# Editing a helical minibinder against a fish S100 protein

How do you grip a surface made largely of methionine, leucine, valine and aromatic rings, with acidic and amide groups scattered among them? Nonpolar side chains offer few hydrogen bonds to aim for, so a binder must match their shape while finding partners or solvent for the polar groups nearby. Here that surface belongs to Protein S100 from Percomorphaceae, and the binder is an 82-residue, three-helix protein.

Target sequence: MSKLQNLKMSELQNAMESLVAVFHNYSSKEGDKYKLNKSELKTLLQEELGDFMAVSNDPRRVECILEDLDENGDGEVDFQEFVVLVAALTVACNDFFEDFL

Starting binder: QKSLEEILEELEEKGDKLENAVDNGGSREEIRDKWRDVIDTLREFIRQAKKGSADLFLALRAAATAVISLAAILRYIKRKLN

Folding the sequences together gives this model.
């Protein structure tokens, strides 16, 4: 039963588990283990999304997105803010993809 | 004035349609249209989520759908660059 359930567990669940794992891998390195500081976030984006960051190599865009998501005003990103950030980055990548589509 | 849950359900449906179009050899025009559908729905989700606290589970599903849709576009682009 659980093995069949694992085989049929959706691409969605795998993506959700990967988002949690990636966030924790970078947030646990320094300071608050459950928040990303700006340095950890930039490292995450470079290592996991480096090809896309090379195309949108505009540090002001990343900073603007961070400011929009930092509702606490503490300069750090919790997991919920990170999740919204991922959605926003996908929207921002649209300009890059329009050349290929 | 749809709820975040309704927007998320639309997002997941549009993401599925995009994946199917990419994986089943859809035309460039079809894939572009379905990608735009995903992006427009993502914009709406983000806008509404900023107005209030989105449930973490809903936000996580939206981000997962965005990642899956992005992966589909990358598969399409890699196929065309070969």
């Amino acid at each position: 039963m659980s093995k069949l359930q694992n085989l049929k567990m959706s691409e969605l669940q795998n993506a959700m588990e990967s988002l949690v794992a990636v966030f924790h891998n970078y947030s646990s390195k320094e300071g608050d283990k459950y928040k990303l500081n700006k340095s950890e976030l930039k490292t995450l984006l470079q290592e996991e999304l480096g090809d896309f960051m090379a195309v949108s190599n505009d540090p002001r865009r990343v900073e603007c997105i961070l400011e929009d998501l930092d509702e606490n005003g503490d300069g750090e990103v919790d997991f919920q803010e990170f999740v919204v950030l991922v959605a926003a980055l996908t929207v921002a990548c649209n300009d890059f993809f329009e050349d290929f589509l | 004035q749809k709820s975040l849950e309704e927007i998320l359900e639309e997002l997941e449906e549009k993401g599925d349609k995009l994946e199917n179009a990419v994986d089943n050899g859809g035309s460039r025009e079809e894939i572009r249209d379905k990608w735009r559908d995903v992006i427009d729905t993502l914009r709406e989700f983000i806008r509404q989520a900023k107005k209030g606290s989105a449930d973490l589970f809903l936000a996580l599903r939206a981000a997962a759908t965005a990642v899956i849709s992005l992966a589909a576009i990358l598969r399409y682009i890699k196929r065309k660059l070969n």

Every structure here, and every gain, loss or tie, is computed rather than measured. Each mutant is made from and compared with the parent sequence, meaning the best design so far. All edits are in the binder.

## p.Ala63Met

Modelling places p.Ala63Met far below the parent sequence. Ala63, in helix 3, sits against target Val83 and Val86, whereas the methionine mutant has no reliable bound arrangement. The likely reason is that the helix lies too close to the target here to admit a long side chain. Alanine stays.

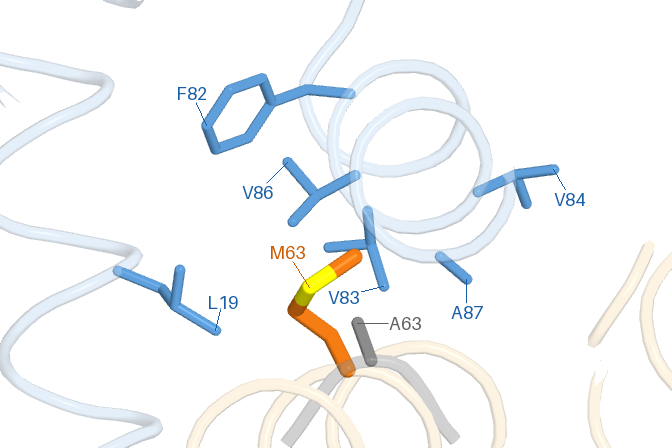
Binder edit p.Ala63Met near target Val83 and Val86, with the old side chain gray, the new one orange and target residues blue. These views use one predicted model apiece and draw its polar contacts as dashes; only those that persist from model to model count as bonds in the text.

## p.Ala59Leu

With p.Ala59Leu, the modelled complex is stabilized. Ala59, one turn earlier in helix 3, only grazes target Val83 and Val84, while leucine rests against target Gln80 and Val84. Filling this spare room apparently outweighs two losses: the backbone hydrogen bond from binder Ala54 to target Gln80, and binder Leu81's contact with target Phe100. The edit is carried forward.

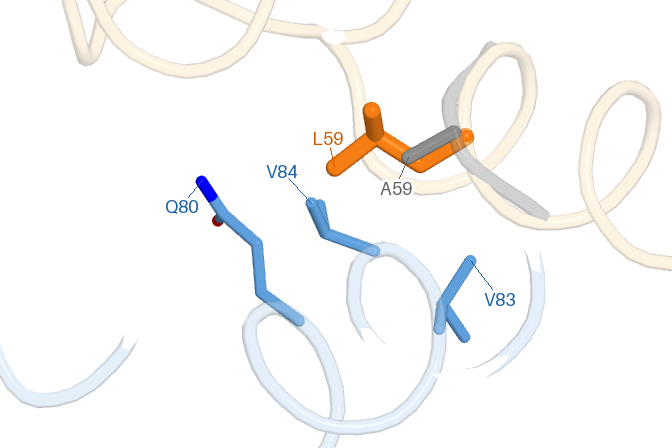
Edit p.Ala59Leu with target Gln80, Val83 and Val84.

## p.Ala54Val and p.Ala64Ser

For p.Ala54Val with p.Ala64Ser, predicted affinity goes down. Loop position 54 skims target Gln80 with either side chain. In helix 3, Ala64 lies against target Ala15, while serine instead hydrogen-bonds to the backbone of target Met16. That bond may not repay the cost of burying a hydroxyl, although either edit could be responsible. Both are dropped.

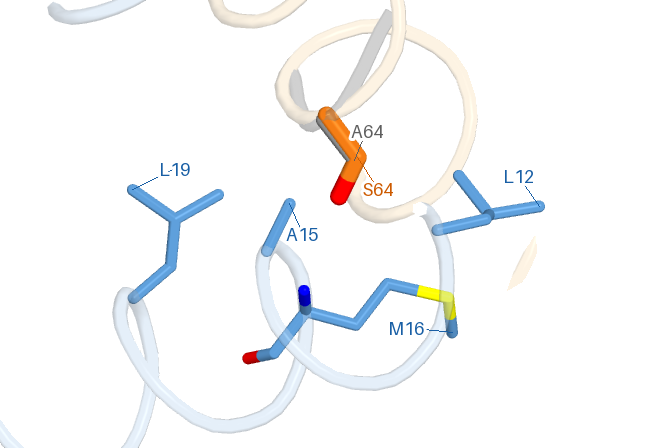
Edit p.Ala64Ser with target Leu12, Ala15, Met16 and Leu19.

## p.Arg28Glu and p.Arg43Glu

The model suggests that p.Arg28Glu and p.Arg43Glu leave affinity about where it was. In helix 2, Glu28 loses arginine's hydrogen bond to the backbone of target Leu101 but still touches that residue, and Glu43 keeps the contact with target Val91. Binder Ala64 also picks up target Met16. The carbon stems of these side chains may matter more than their charges. Neither edit is kept.

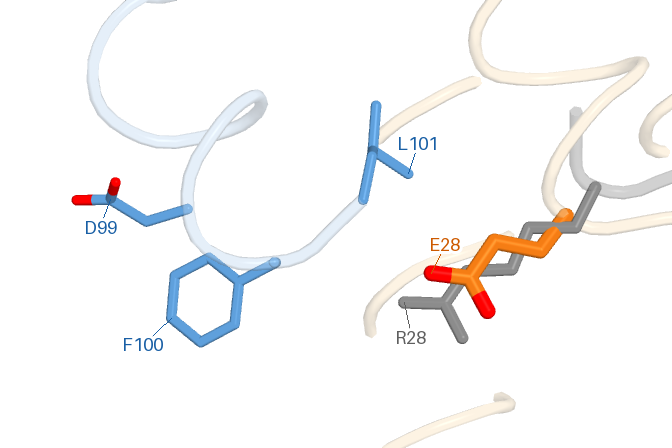
Edit p.Arg28Glu with target Asp99, Phe100 and Leu101.

## p.Asn20Tyr and p.Ile73Tyr

Carrying p.Asn20Tyr and p.Ile73Tyr, the binder is severely impaired in predicted binding. Asn20, in helix 1, has no lasting target contact, while Ile73, in helix 3, nestles against target Phe97 and Leu101. The mutant cannot be placed with confidence. A rigid ring crowding position 73 is a plausible but untested cause, and the pair is discarded.

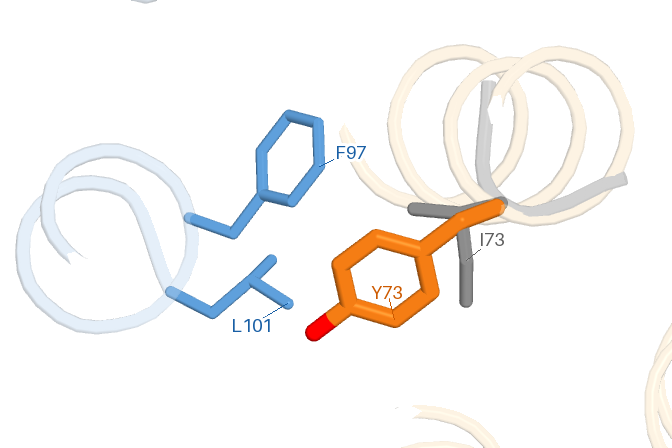
Edit p.Ile73Tyr with target Phe97 and Leu101.

## p.Ile39Phe and p.Leu60Asn

The calculation ranks p.Ile39Phe with p.Leu60Asn far beneath the parent sequence. Ile39, in helix 2, meets target Thr90, Val91 and Asn94, and Leu60, in helix 3, meets target Met16, Leu19 and Phe79. No dependable complex emerges after editing. Phenylalanine could crowd the first site, and asparagine's amide could lack partners in the oily second one. Neither is retained.

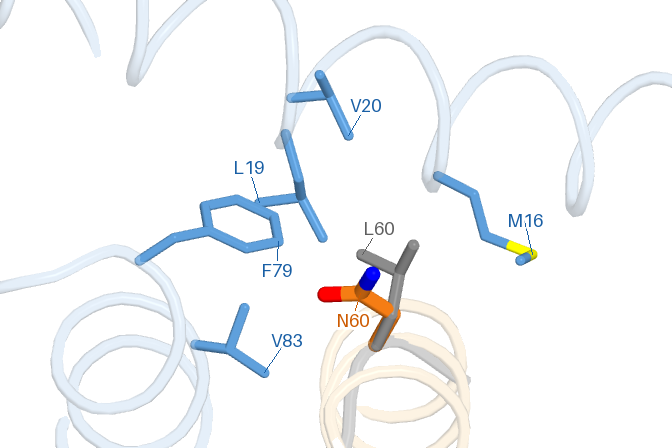
Edit p.Leu60Asn, laid onto the parent's pose, with target Met16, Leu19 and Phe79.

## p.Ala66Ser and p.Ile77Val

When p.Ala66Ser and p.Ile77Val are modelled, the complex becomes more stable. Both helix 3 positions keep their partners: target Thr90 for Ser66, and target Phe97 and Phe100 for Val77. Binder Ala64 gains target Met16, while binder Ile46 loses target Ala88. These small shifts do not explain the gain or show which edit supplies it. Both join the parent sequence.

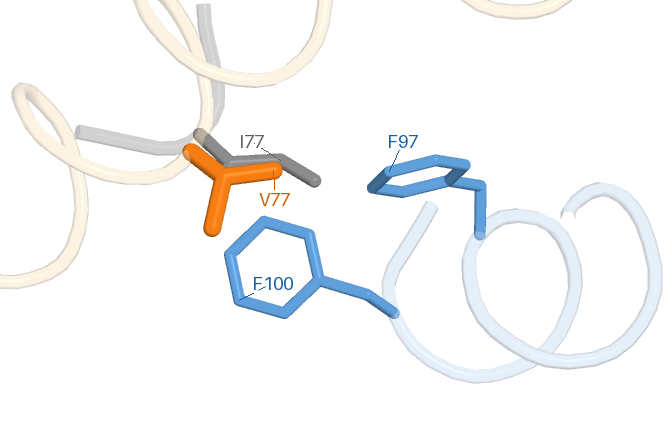
Edit p.Ile77Val with target Phe97 and Phe100.

## p.Ala64Pro and p.Leu70Val

With p.Ala64Pro and p.Leu70Val, predicted affinity falls steeply. Ala64 touches target Ala15 and Met16, and Leu70 reaches target Phe52, Thr90 and Cys93, but the mutant's placement is uncertain. Proline lacks the backbone hydrogen a helix needs and may distort helix 3, while valine may be too short for its pocket. Both edits are set aside.

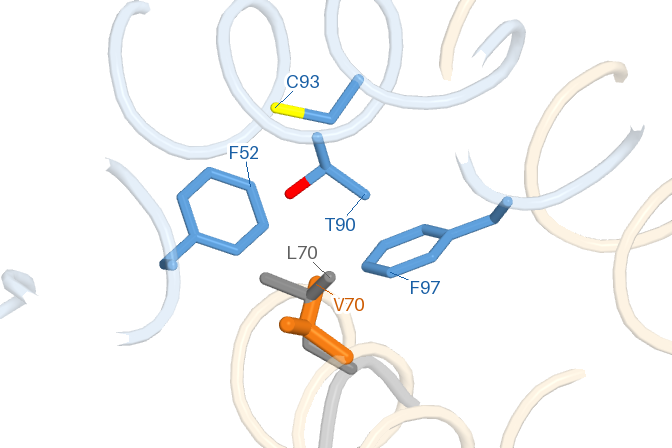
Edit p.Leu70Val with target Phe52, Thr90, Cys93 and Phe97.

## p.Leu74Met

The model indicates that p.Leu74Met leaves affinity roughly unchanged. In helix 3, Leu74 contacts target Phe52 and Phe97; methionine keeps Phe97 and exchanges Phe52 for Val55. This looks like an even trade of nonpolar contacts, and the parent sequence stands.

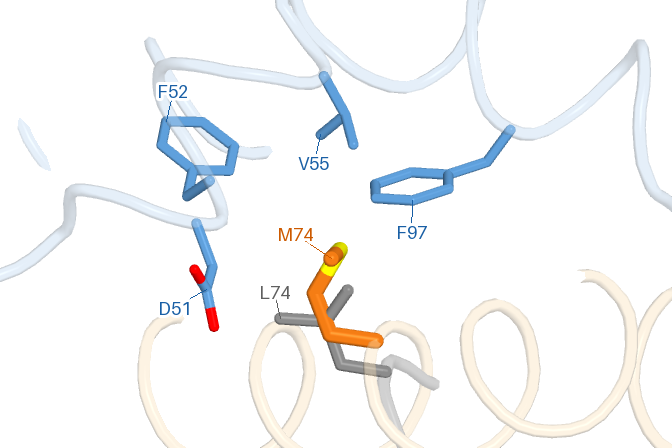
Edit p.Leu74Met with target Phe52, Val55 and Phe97.

## p.Ile73Met and p.Lys80Leu

Bearing p.Ile73Met and p.Lys80Leu, the binder improves in predicted binding. Met73 keeps isoleucine's contacts with target Phe97 and Leu101. Near the end of helix 3, Lys80 has no persistent partner, whereas Leu80 lies against target Phe100. Binder Trp35 also adds packing against target Asn94. Wider nonpolar coverage of the target's C-terminal end is a reasonable explanation, though neither edit is tested alone. Both are carried forward.

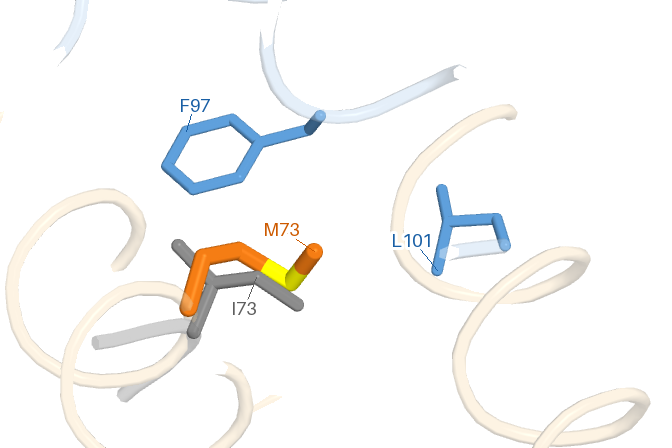
Edit p.Ile73Met with target Phe97 and Leu101.

## p.Leu60Arg and p.Arg61His

Modelling puts p.Leu60Arg with p.Arg61His far behind the parent sequence. Arg60 keeps target Met16 and Phe79 but loses Leu19. Arg61 rests on target Met16, while His61 merely brushes target Leu12. Binder Leu59, Ala63 and Ser66 lose target Val84, Val86 and Thr90 respectively, although binder Ile46 gains target Ala88 and binder Val67 gains target Leu19. A charge in the nonpolar pocket may unseat helix 3, consistent with the earlier Asn60 mutant, but both mutants carry a second edit. The pair is dropped.

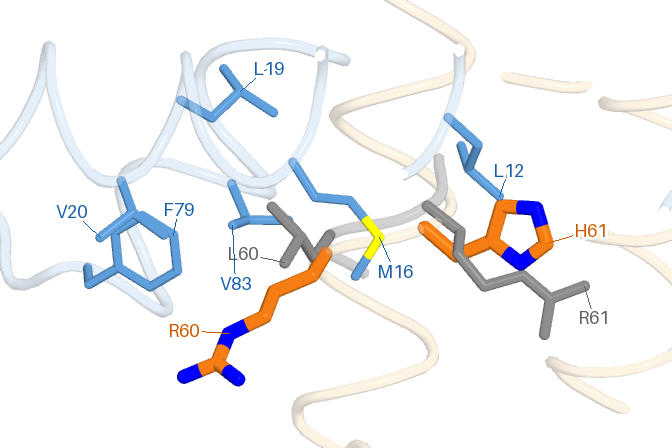
Edits p.Leu60Arg and p.Arg61His with target Leu12, Met16, Leu19 and Phe79.

## p.Leu70Met and p.Leu74Met

With p.Leu70Met and p.Leu74Met together, the computed complex is stabilized. Met70 retains target Phe52, Thr90 and Cys93 but gives up Phe97. Leu74 touches target Asp51, Val55 and Phe97 in this parent, and Met74 keeps only Phe97. Lost contacts do not explain a gain; perhaps flexible methionines fit with less strain. Since p.Leu74Met alone is about neutral in an earlier parent, position 70 or the combination may be responsible. Both are kept.

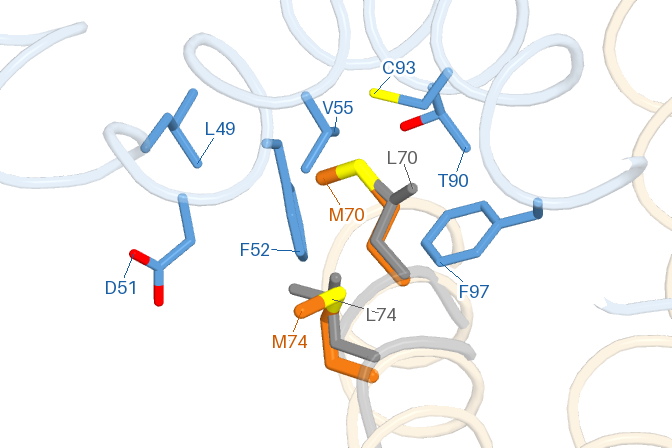
Edits p.Leu70Met and p.Leu74Met with target Phe52, Val55, Thr90, Cys93 and Phe97.

## p.Ile46Leu

For p.Ile46Leu, predicted affinity is essentially flat. Ile46, in helix 2, touches target Ala87, and leucine reaches Ala88 as well. Moving the side chain's branch probably buries too little extra surface to matter, so isoleucine remains.

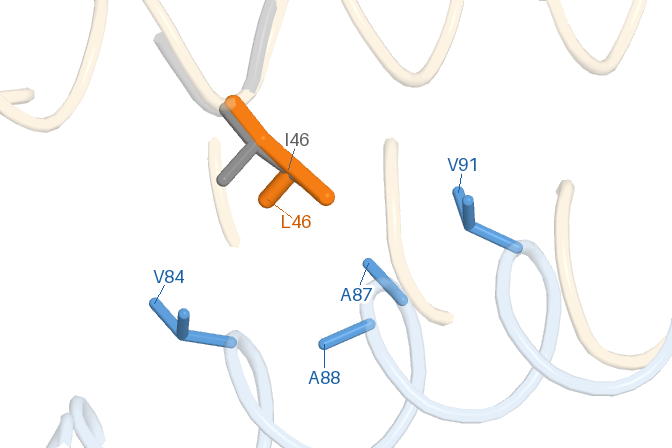
Edit p.Ile46Leu with target Ala87, Ala88 and Val91.

## p.Trp35Ser and p.Ala63Leu

The model suggests that p.Trp35Ser and p.Ala63Leu leave affinity much lower than before. Trp35, in helix 2, hydrogen-bonds to target Asn94 and covers Asn94, Phe97 and Leu101, a span serine cannot match. Leucine adds bulk where Ala63 meets target Val83 and Val86, as methionine does in the first mutant. Either could explain why no credible complex is found, and both are discarded.

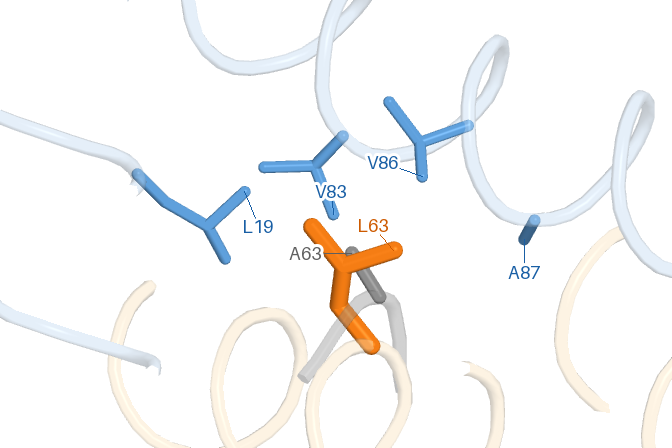
Edit p.Ala63Leu with target Leu19, Val83, Val86 and Ala87.

## p.Ala63Arg and p.Ser66Gln

Carrying p.Ala63Arg and p.Ser66Gln, the binder is heavily impaired in modelled binding. Long polar side chains replace small ones facing target Val83, Val86 and Thr90, and the binding position becomes unreliable. Every larger residue tried at 63 accompanies a large predicted loss, which suggests a size limit; glutamine's share is unknown. The parent sequence stands.

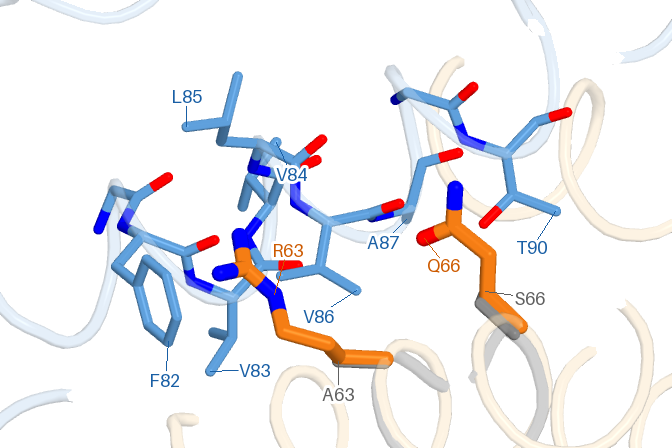
Edits p.Ala63Arg and p.Ser66Gln, laid onto the parent's pose, with target Val83, Val86 and Thr90.

## p.Arg43Glu and p.Phe57Tyr

The calculation places p.Arg43Glu with p.Phe57Tyr about level with the parent sequence. Glu43 again preserves the contact with target Val91, and Tyr57, in helix 3, lies on target Met16 as phenylalanine does. Binder Ile39 loses target Asn94. Both positions seem to tolerate changes at the tip of the side chain. Neither edit is adopted.

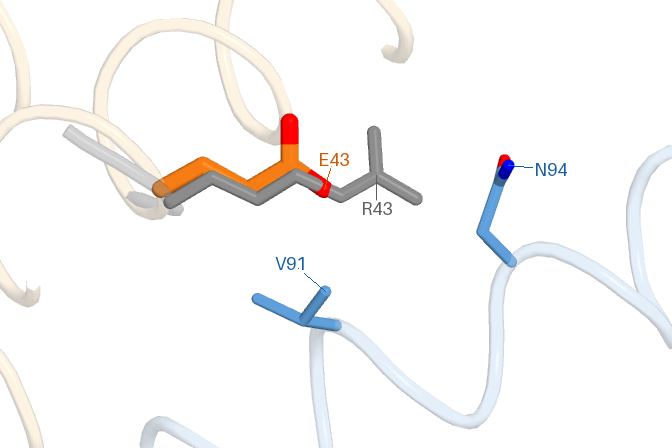
Edit p.Arg43Glu with target Val91 and Asn94.

## p.Arg36His

When p.Arg36His is modelled, the complex is about as stable as before. In helix 2, Arg36's salt bridge with target Glu98 becomes a histidine hydrogen bond. Binder Arg28 gains a hydrogen bond to the backbone of target Asp99 and contact with target Phe100, while binder Ile39 loses target Asn94. The changes appear to balance, and arginine stays.

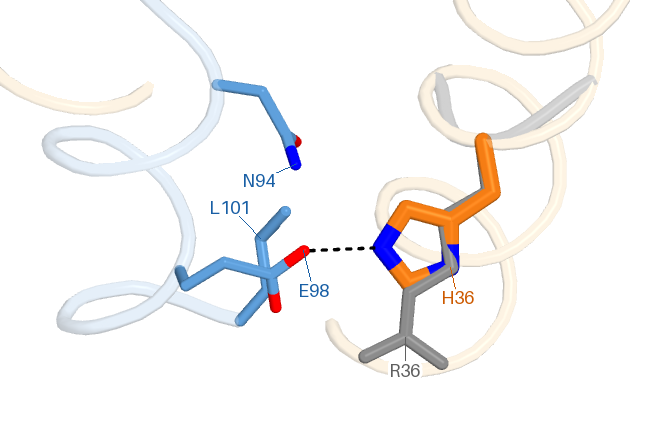
Edit p.Arg36His with target Asn94, Glu98 and Leu101.

## p.Asp16Gly

Under p.Asp16Gly, predicted affinity hardly moves. Neither residue at this helix 1 position holds a contact with the target, which likely explains the indifference. Glycine generally weakens helices, but no cost is evident here. The edit is not kept.

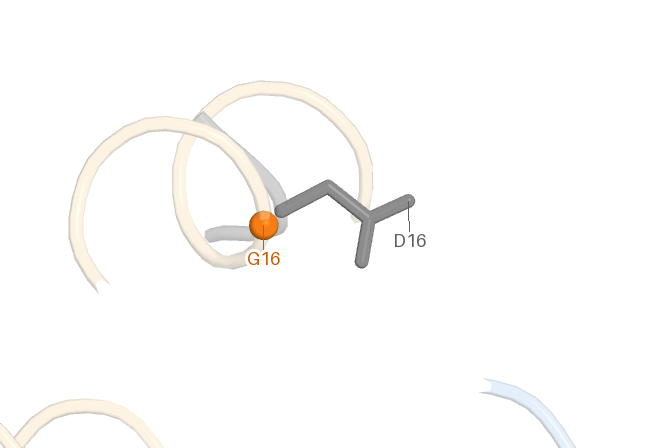
Edit p.Asp16Gly, with no target residue close enough to be drawn.

## p.Lys17Leu and p.Ile46Leu

The model indicates that p.Lys17Leu and p.Ile46Leu leave affinity near its previous level. Position 17, in helix 1, has no stable target contact with either residue, so its added hydrophobicity presumably goes unused. Leu46 again adds target Ala88 to Ala87 without clear benefit. Both are dropped.

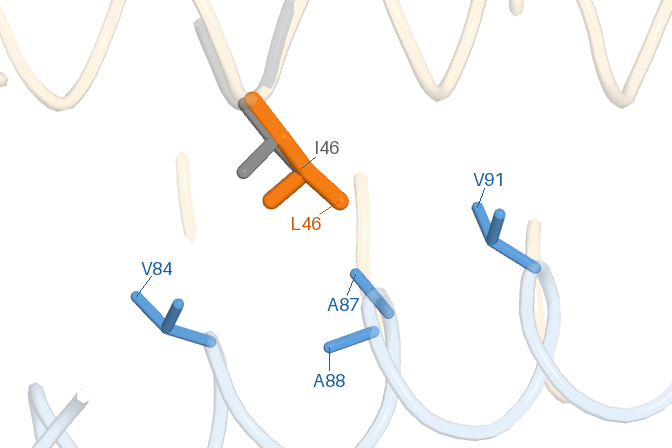
Edit p.Ile46Leu with target Ala87, Ala88 and Val91.

## The resulting design

The best design carries p.Ala59Leu, p.Ala66Ser, p.Leu70Met, p.Ile73Met, p.Leu74Met, p.Ile77Val and p.Lys80Leu, all in helix 3. It is predicted to bind far better than the starting design, and its interface is modelled with confidence.

Final binder: QKSLEEILEELEEKGDKLENAVDNGGSREEIRDKWRDVIDTLREFIRQAKKGSADLFLLLRAAATSVISMAAMMRYVKRLLN

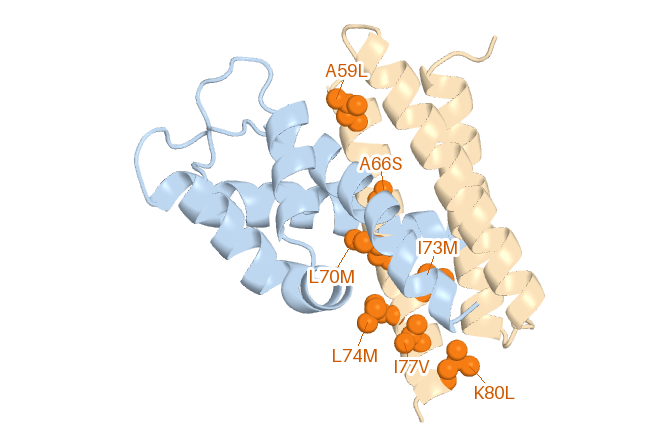
The whole final complex, with the target pale blue, the binder pale orange and side chains that differ from the start as orange spheres.

## What this target wants from a binder

The predictions favor a largely nonpolar helix 3 whose side chains match the available room. Binder Leu59 reaches target Gln80 and Val84, and Leu60 fits against target Met16, Leu19 and Phe79. Small residues suit the close approaches: binder Ala63 against target Val83 and Val86, Ala64 against target Ala15 and Met16, and Ser66 against target Thr90. Farther along, the predictions favor binder Met70 against target Phe52, Thr90 and Cys93, with binder Met73, Met74, Val77 and Leu80 together covering target Phe97, Phe100 and Leu101.

Helix 2 contributes Trp35, which combines a broad ring with a hydrogen bond to target Asn94, and aliphatic residues at 39, 42 and 46. Reversing the charges at 28 and 43, exchanging the salt bridge at 36 for a hydrogen bond, or editing helix 1 at 16 and 17 makes little predicted difference.

The clearest thing to avoid is bulk at binder position 63. On the weaker evidence of paired edits, the predictions also disfavor polar or charged residues at 60, serine or proline at 64, glutamine at 66, shorter side chains at 35 and 70, and aromatic rings at 39 and 73.